# Nanobody substitutions against a DUF2007 domain-containing protein

The target is a DUF2007 domain-containing protein from Verrucomicrobiota.

Target sequence: MITVAECANVDEALMIKSMLAGSGIEALVPDEFTAQNAPPYLFAGRGVRVQVNEDDAQNAREIIASLEIEES

Starting nanobody, numbered sequentially along the chain: QVQLVETGGGLVQTGGSLRLSCKASGRTSDLAVMGWFRQAPGKERDFVAKILVANGRTTYADSVKGRFTISRDNASNMVYLLMNNLKPEDTAVYYCAASDEYSSRWRSPEAYQYWGQGTQVTVSS

Computed backbone of the complex, before any changes:
């Protein structure tokens, strides 16, 4: 599994996971529960990660690029 | 491992134009985003522009919109920054940046994994 996106919050990461699942790509949000239970963790400069299998990474990047996910 | 090398910096008069180039080499097949930052003396490294590798979508800092254009050649892994109507406040070291990951914190240098050595752009009055 490799990281393809870092999101500002867990809701954004879960939305990306859902869109990838709709395209047949399994994705993980490994920090889901940590991000919900320990908000200061997100301010350590990492964001909430979305991970996919390496074989799916290019297709996942294409799907994510088509989403207007540009947060700051 | 990705290596980035900038070229095209130099001295130009106010109102002039310059095109910066960035060549990406190494394991470039996993790149998601490439972009440009700049750092003026005594200031932090500031976002200039980015381009998404997958679809070419571009984003610009407000201070350069309408004057600067980022573009990418998919075949060569070259990214360009065409700078028109240059002003003295554009004087800075310009850095190419890239990442394997999209980030909602894309204005921050910390969102980028790979960096070039920088190229000086000086705009004289």
């Amino acid at each position: 599994m490799i990281t393809v996106a870092e999101c500002a919050n867990v809701d954004e990461a879960l939305m990306i996971k859902s869109m990838l699942a709709g395209s047949g790509i399994e994705a993980l949000v490994p920090d889901e529960f940590t991000a919900q239970n320990a908000p200061p963790y997100l301010f350590a400069g990492r964001g909430v990660r979305v991970q996919v299998n390496e074989d799916d990474a290019q297709n996942a990047r294409e799907i994510i690029a088509s989403l207007e996910i540009e947060e700051s | 491992q990705v290596q980035l090398v900038e070229t095209g910096g130099g001295l130009v008069q106010t109102g002039g134009s310059l095109r910066l180039s960035c060549k990406a080499s190494g394991r470039t097949s996993d790149l998601a985003v490439m972009g440009w930052f700049r750092q003026a003396p005594g200031k932090e490294r500031d976002f200039v522009a980015k381009i998404l590798v997958a679809n070419g979508r571009t984003t610009y800092a407000d201070s350069v919109k309408g004057r600067f254009t980022i573009s990418r050649d998919n075949a060569s892994n070259m990214v360009y920054l065409l700078m028109n109507n240059l002003k003295p406040e554009d004087t800075a070291v310009y850095y190419c940046a890239a990442s394997d990951e999209y980030s909602s914190r894309w204005r921050s240098p910390e969102a980028y994994q790979y960096w070039g050595q920088g190229t000086q752009v000086t705009v004289s009055s």

All structures and binding effects here, however plausible, are computed predictions rather than measurements.

## Arg57Tyr

Is Arg57Tyr predicted to be harmful or helpful? Very harmful, apparently. In the starting design, which is the first template, Arg57 in CDR2 rests against the target's Glu70. Tyrosine trades a flexible, positive side chain for a neutral ring, and the variant has no reliable binding pose to show what goes wrong.

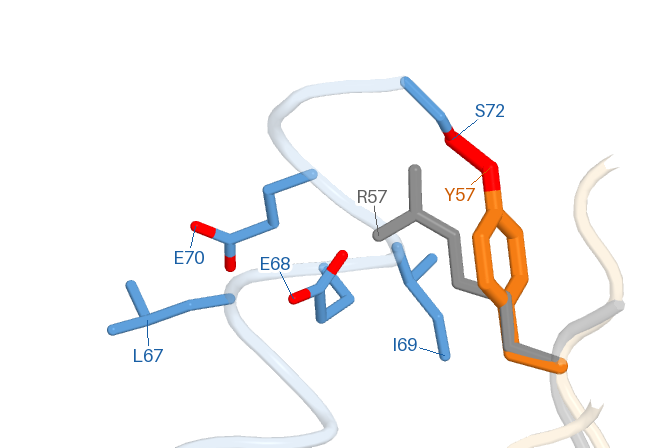
Arg57Tyr overlaid on the template's pose near target Glu68, Ile69 and Glu70, with the old side chain gray, the new one orange and target residues blue. Throughout, dashed lines are the polar contacts of just the one model drawn; the discussion ignores those that don't recur across predictions.

## Tyr102Glu

Is Tyr102Glu an upgrade over the template for predicted binding? Yes, and it becomes the new template. Tyr102 in CDR3 pairs its backbone with the target's strand at Val4 and Glu6, and lies against Ala5, Arg61, Ile64 and Ala65. Glutamate keeps the pairing but touches target Ile69 instead. The binder's Ser103 gains a hydrogen bond to target Glu6, and its Ser104 gains bonds to the Glu6 backbone and Ser72. The benefit may come from this better seating of the loop.

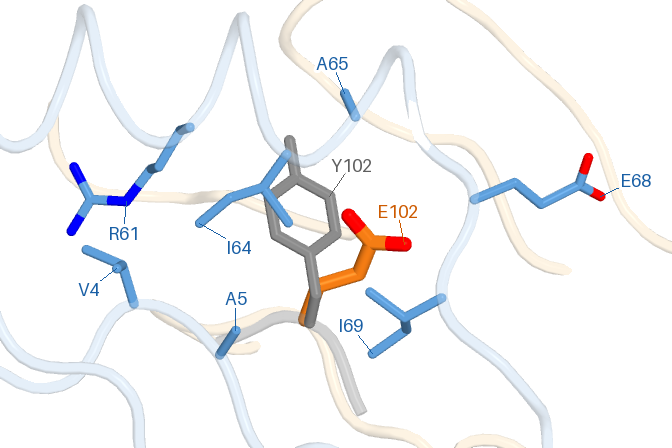
Tyr102Glu near target Val4, Arg61, Ile64 and Ile69.

## Glu102Asn/Ser104Asn/Arg105His

Could Glu102Asn/Ser104Asn/Arg105His cost the binder some of its predicted grip? Yes, the modelled grip loosens greatly. In the template, CDR3 residues Glu102 and Ser104 make backbone hydrogen bonds with the target's strand, while Arg105 bonds to the backbone of target Gly45. The variant has no dependable pose, and the loss cannot be assigned to any one substitution.

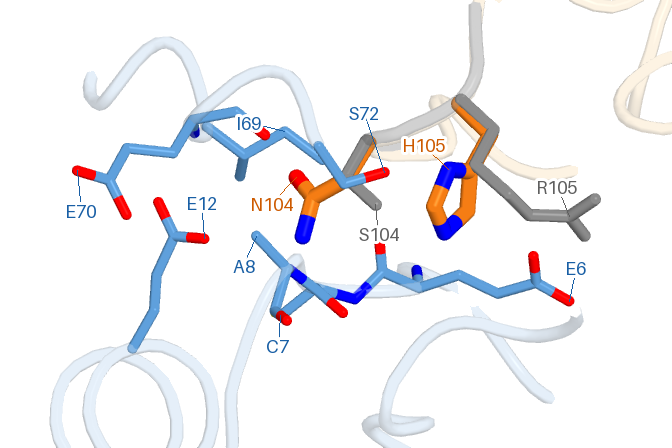
Ser104Asn and Arg105His overlaid on the template's pose near target Glu6, Cys7 and Ala8.

## Ser103Arg

Following Ser103Arg, how does the binder compare with the template? It is predicted to bind far worse. Ser103 in CDR3 hydrogen-bonds to the target's Glu6. Arginine could in principle pair with that acid, but no convincing complex emerges. It may be too long for a spot this close to the strand.

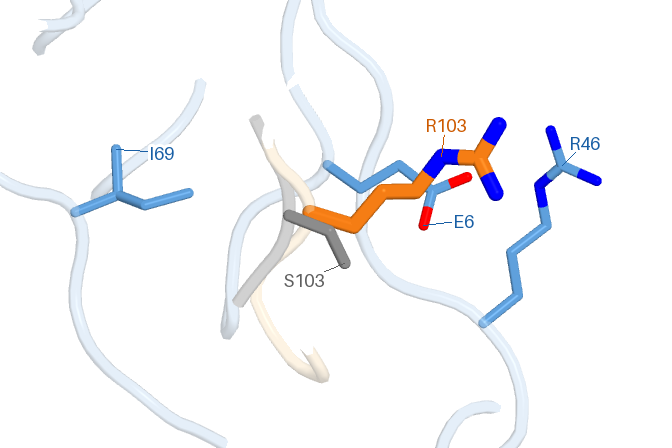
Ser103Arg overlaid on the template's pose near target Glu6, Arg46 and Ile69.

## Leu52Ile/Asp100Gly/Arg105Tyr

Which direction does the predicted affinity move with Leu52Ile/Asp100Gly/Arg105Tyr? Steeply downward. The template's Leu52, in CDR2, sits against target Ala65, while Asp100 and Arg105 in CDR3 hydrogen-bond with target Arg61 and Gly45, respectively. Isoleucine changes the branching, glycine makes the backbone more flexible and tyrosine removes a charge. Without a trustworthy pose, their effects cannot be separated.

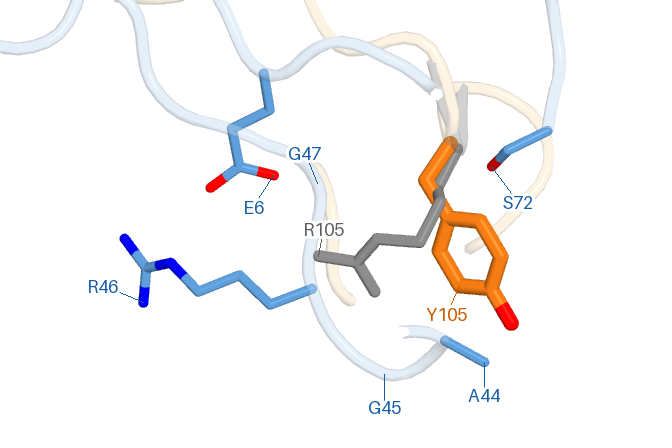
Arg105Tyr overlaid on the template's pose near target Ala44, Gly45 and Arg46.

## Ala54His

Is Ala54His expected to be harmful or helpful? Strongly harmful, apparently. Ala54 in CDR2 touches Glu62 on the target's helix. The histidine variant finds no reliable placement, perhaps because a space that suits a methyl group cannot take a ring.

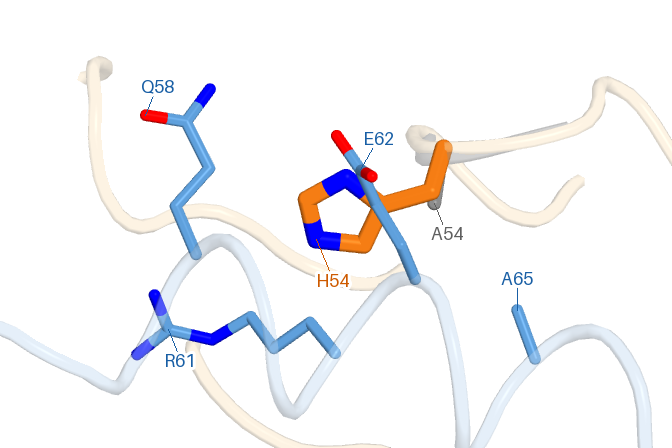
Ala54His overlaid on the template's pose near target Gln58, Arg61, Glu62 and Ala65.

## Glu102Gln

Is Glu102Gln an upgrade in predicted binding? No, it is a downgrade. Glutamine keeps the backbone pairing and the contact with target Ile69, and adds one with Ile64. However, the binder's Glu101 loses touch with target Glu6, and its Ser104 with Glu71 and Ser72. Swapping the acid for an amide seems to unsettle the neighboring residues.

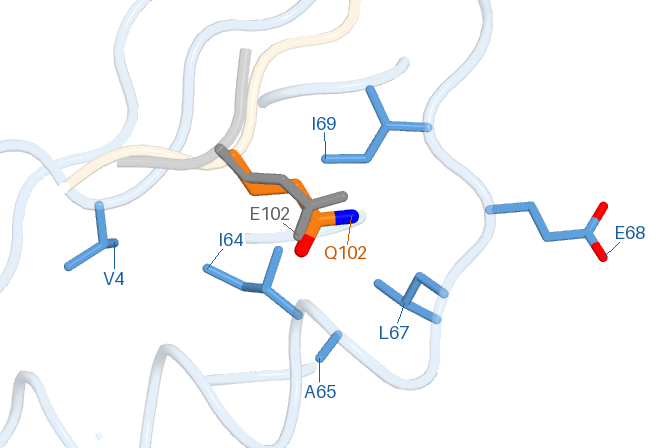
Glu102Gln near target Val4, Ile64 and Ile69.

## Arg105Tyr

Could Arg105Tyr alone weaken the predicted grip? Yes, the modelled grip loosens severely. The binder's Arg105 lies against target Gly45 and Arg46 and bonds to the Gly45 backbone, whereas tyrosine yields no credible pose. A stiff ring may fit poorly here, and this substitution could be enough to account for the loss with Leu52Ile/Asp100Gly/Arg105Tyr.

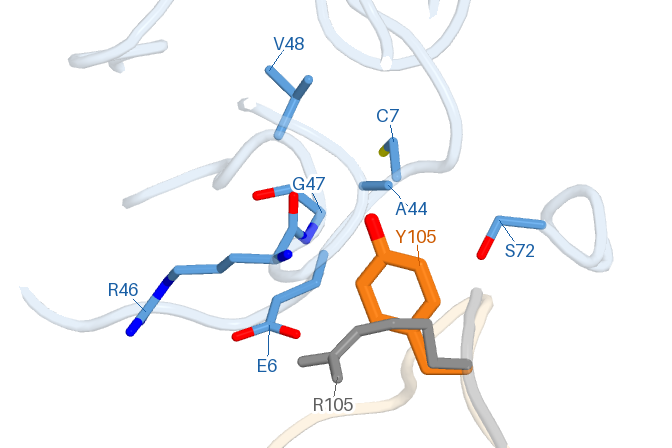
Arg105Tyr overlaid on the template's pose near target Ala44, Arg46 and Gly47.

## Glu102Tyr/Ser103Thr/Trp106Leu

With Glu102Tyr/Ser103Thr/Trp106Leu, how does the binder compare with the template? Its predicted binding is much worse. The variant restores the original Tyr102, adds a methyl group to the residue that bonds to target Glu6, and removes the CDR3 tryptophan that touches target Glu71. The pose is too uncertain to show which change matters most.

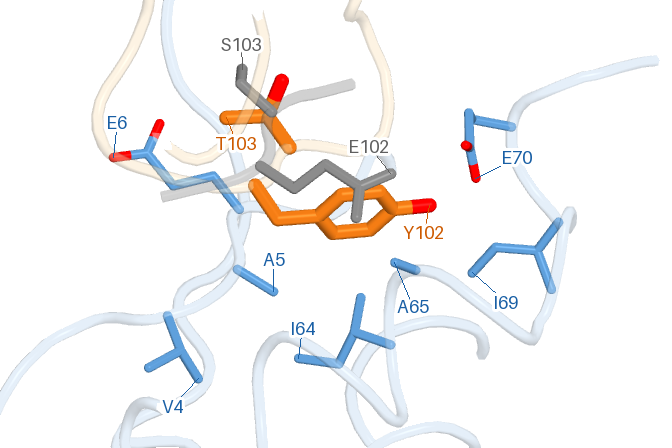
Glu102Tyr and Ser103Thr near target Val4, Ala5, Glu6 and Ile64.

## Glu101His

Which way does the predicted affinity move with Glu101His? Sharply upward, and the variant becomes the template. Glu101 in CDR3 lies along target Thr3, Val4 and Glu6, placing its negative charge beside that of Glu6. Histidine keeps these contacts, adds Ala5 and removes the like-charge pairing, which probably explains the gain. The binder's Arg57 also gains a bond to the backbone of target Ser66, although Glu102 and Ser104 each give up a hydrogen bond to the strand.

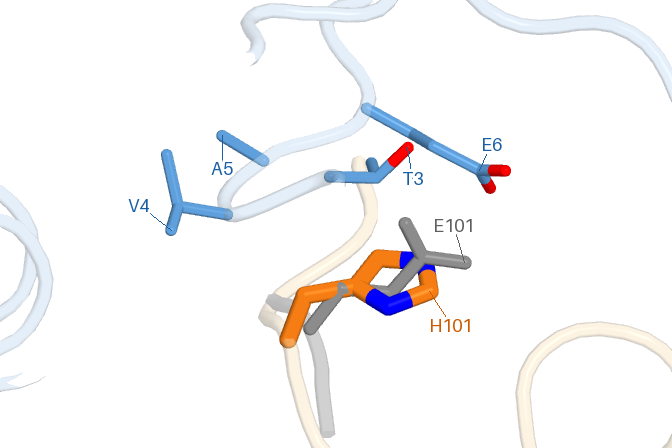
Glu101His beside target Thr3, Val4, Ala5 and Glu6.

## Arg57Tyr with His101 in place

Is Arg57Tyr predicted to be harmful or helpful in this template? Very harmful, apparently. The binder's Arg57 now hydrogen-bonds to the backbone of target Ala65, Ser66 and Leu67, near the end of the helix. Tyrosine's single hydroxyl is unlikely to replace that network, and the variant again lacks a dependable pose.

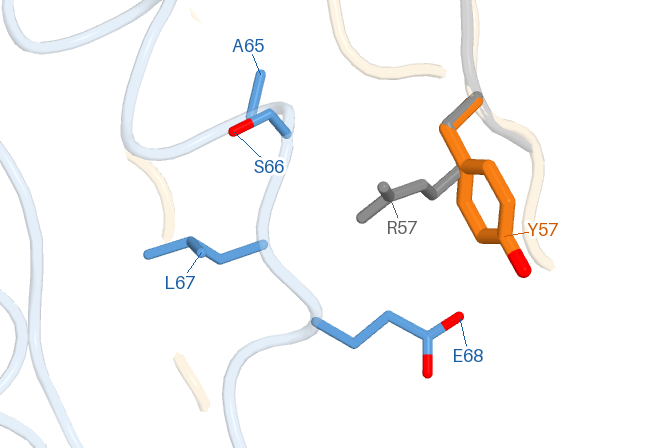
Arg57Tyr overlaid on the template's pose near target Ala65, Ser66, Leu67 and Glu68.

## Ala32Tyr/Arg57Tyr/Glu102Trp

Is Ala32Tyr/Arg57Tyr/Glu102Trp an upgrade in predicted binding? Yes, and all three substitutions pass into the template. The pose shifts. In CDR1, where Ala32 touches only target Arg61, Tyr32 also covers Ile64 and Ala65 and hydrogen-bonds to Glu68. Tyr57 gives up arginine's backbone bonds, lying against target Ile69 and bonding to Ser72. Trp102 pairs with the target's Val4 and Glu6 backbone and reaches Ala5, Cys7, Glu12, Ile16, Ile64 and Glu68, spanning strand and helices.

The binder's Lys50 gains a salt bridge to target Glu68, while Ser103 loses its bond to Glu6. Large rings plausibly suit this partly hydrophobic surface, and the shift may be why Tyr57 is now tolerated, but this trial credits no single substitution.

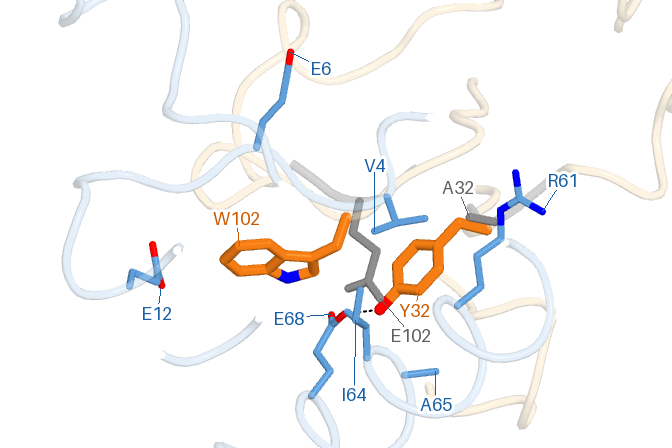
Glu102Trp and Ala32Tyr near target Val4, Glu6, Glu12, Arg61, Ile64 and Glu68.

## Arg105Ile

Could Arg105Ile cost the binder some of its predicted grip? No, the modelled grip stays about as before, and the template keeps arginine. Isoleucine loses the hydrogen bond to target Gly45 and makes no lasting contact of its own. That bond seems dispensable in this pose, so the earlier loss with tyrosine may reflect its ring or the different template.

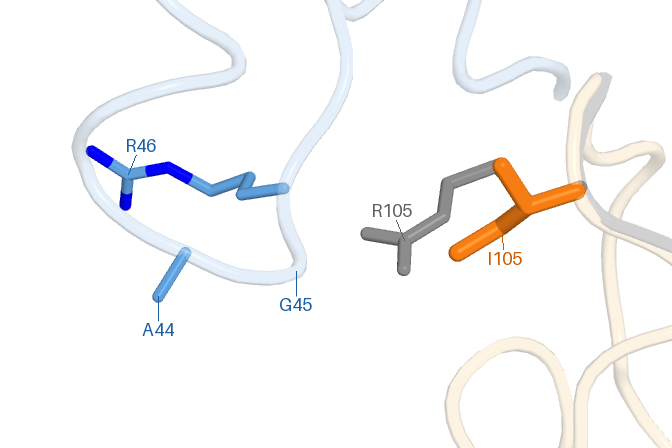
Arg105Ile near target Ala44, Gly45 and Arg46.

## Tyr32Ala

Following Tyr32Ala, how does the binder compare with the template? It is expected to bind far worse. Alanine only grazes target Arg61, giving up tyrosine's contacts with Ile64, Ala65 and Glu68. The backbones of binder Asp30 and Asp100 also lose their hydrogen bonds to Arg61, and new contacts by Tyr57 and Ser104 do not compensate. This reversion isolates Tyr32 as important to the current template.

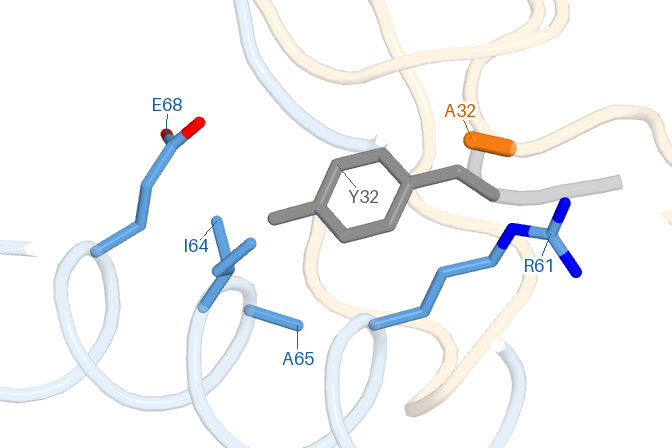
Tyr32Ala near target Arg61, Ile64, Ala65 and Glu68.

## Asn55His/Tyr57Leu/Ser104Asn

Where does the predicted affinity go with Asn55His/Tyr57Leu/Ser104Asn? Far downward. In CDR2, His55 touches target Ala65 and Ile69 but lacks asparagine's bond to the Ala65 backbone, and Leu57 touches Glu68 and Ile69 but lacks tyrosine's bond to Ser72. Asn104 keeps the strand pairing yet loses serine's bond to the backbone of target Ala8. Each position sheds a hydrogen bond, so the cost may be shared.

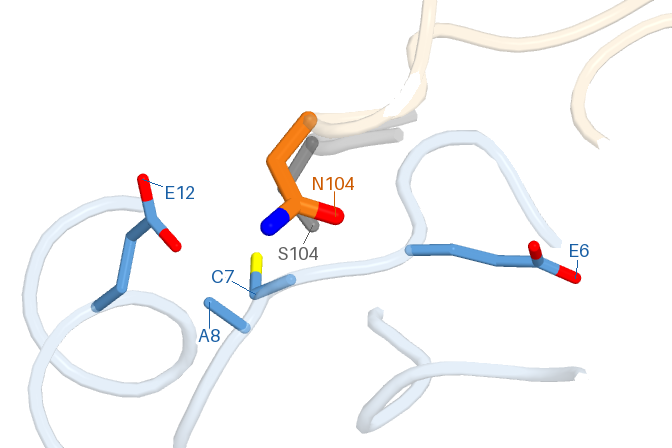
Ser104Asn near target Glu6, Cys7, Ala8 and Glu12.

## Tyr32Val

Is Tyr32Val predicted to be harmful or helpful? Severely harmful, apparently. Valine rests against target Arg61 but falls short of Ile64, Ala65 and Glu68, and the binder's Asp30 and Asp100 again lose their bonds to Arg61. A small hydrophobic group seems unable to stand in for tyrosine's reach and hydroxyl.

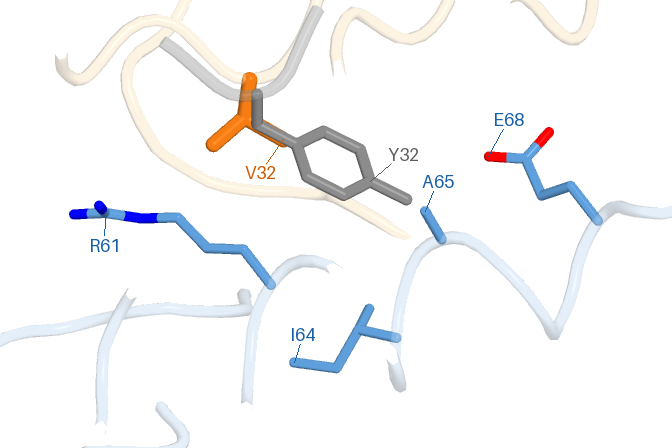
Tyr32Val near target Arg61, Ile64, Ala65 and Glu68.

## Lys50Arg

Is Lys50Arg an upgrade for predicted binding? No, it is a sideways move, and lysine stays. Either residue at this CDR2 position forms the salt bridge with target Glu68, suggesting that the positive charge counts for more than its shape. An added contact between binder Asn55 and target Ile69 brings no clear benefit.

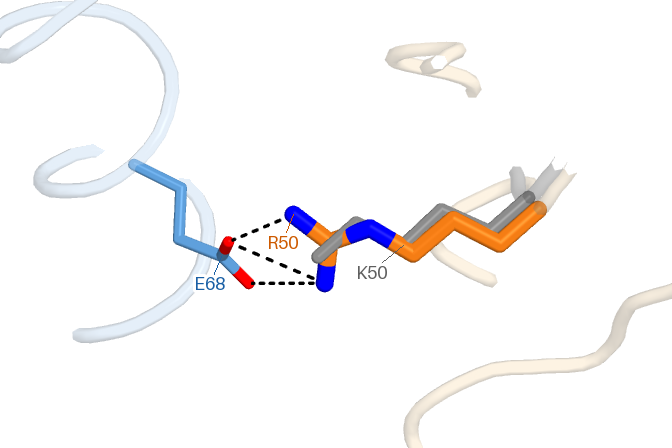
Lys50Arg beside target Glu68.

## Leu52Tyr

Could Leu52Tyr cost the binder some of its predicted grip? Yes, the modelled grip loosens a great deal. The binder's Leu52 touches target Ala65 and Glu68, while tyrosine keeps only Ala65. The binder's Tyr32 also loses its contact with Ile64 and its bond to Glu68, so the added ring probably disturbs the fit of that important residue.

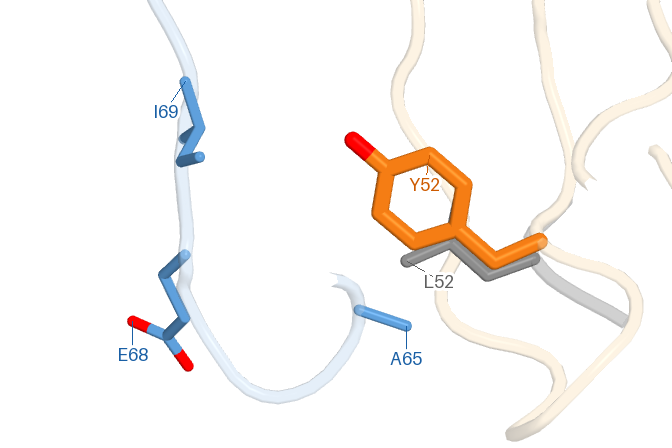
Leu52Tyr near target Ala65, Glu68 and Ile69.

## Asn55Gln

After Asn55Gln, how does the binder compare with the template? It is predicted to bind comparably, and asparagine stays. The longer glutamine trades the hydrogen bond to the backbone of target Ala65 for packing against Ala65 and Ile69. The binder's Leu52 also reaches Ile69, while Asp30, Tyr32 and Ala54 each lose a contact. The changes seem to balance.

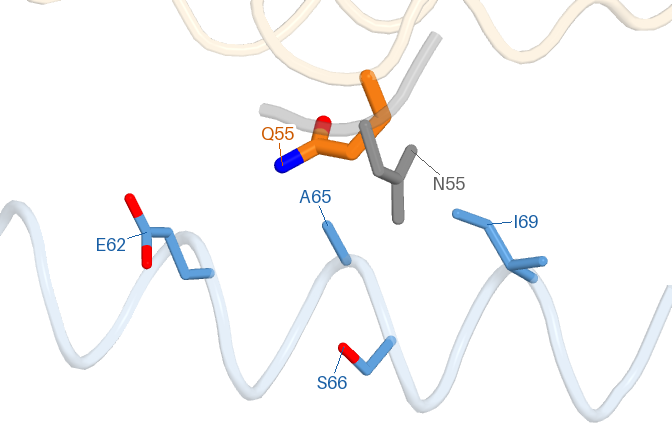
Asn55Gln near target Glu62, Ala65, Ser66 and Ile69.

## What the predictions favor

The best design carries Ala32Tyr/Arg57Tyr/Glu101His/Tyr102Trp. It has a confidently modelled interface and is predicted to bind far better than the starting nanobody.

Its sequence: QVQLVETGGGLVQTGGSLRLSCKASGRTSDLYVMGWFRQAPGKERDFVAKILVANGYTTYADSVKGRFTISRDNASNMVYLLMNNLKPEDTAVYYCAASDHWSSRWRSPEAYQYWGQGTQVTVSS

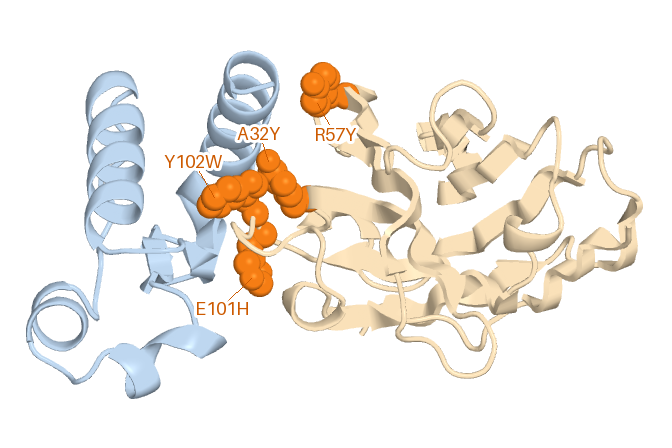
The whole final complex, with the target pale blue, the binder pale orange and side chains that differ from the start as orange spheres.

Along the target's strand, the predictions favor backbone pairing through binder positions 102 and 104, with histidine rather than glutamate at 101, beside target Glu6. The best design keeps small serines at 103 and 104 and spans strand and helices with Trp102, although tryptophan is never tested alone.

On the helix from target Arg61 to Ile69, they favor Tyr32, whose ring covers Ile64 and Ala65 and whose hydroxyl reaches Glu68. Around it sit a positive residue at binder position 50, leucine at 52, a small residue at 54 and either amide at 55. Tyr57 works only alongside Tyr32 and Trp102 in these trials, and position 105 accepts isoleucine in that setting.

The changes to avoid, by these predictions, are shrinking Tyr32, placing an acid at 101, adding bulk at 52, 54 or 103, and introducing tyrosine alone at 57 or 105.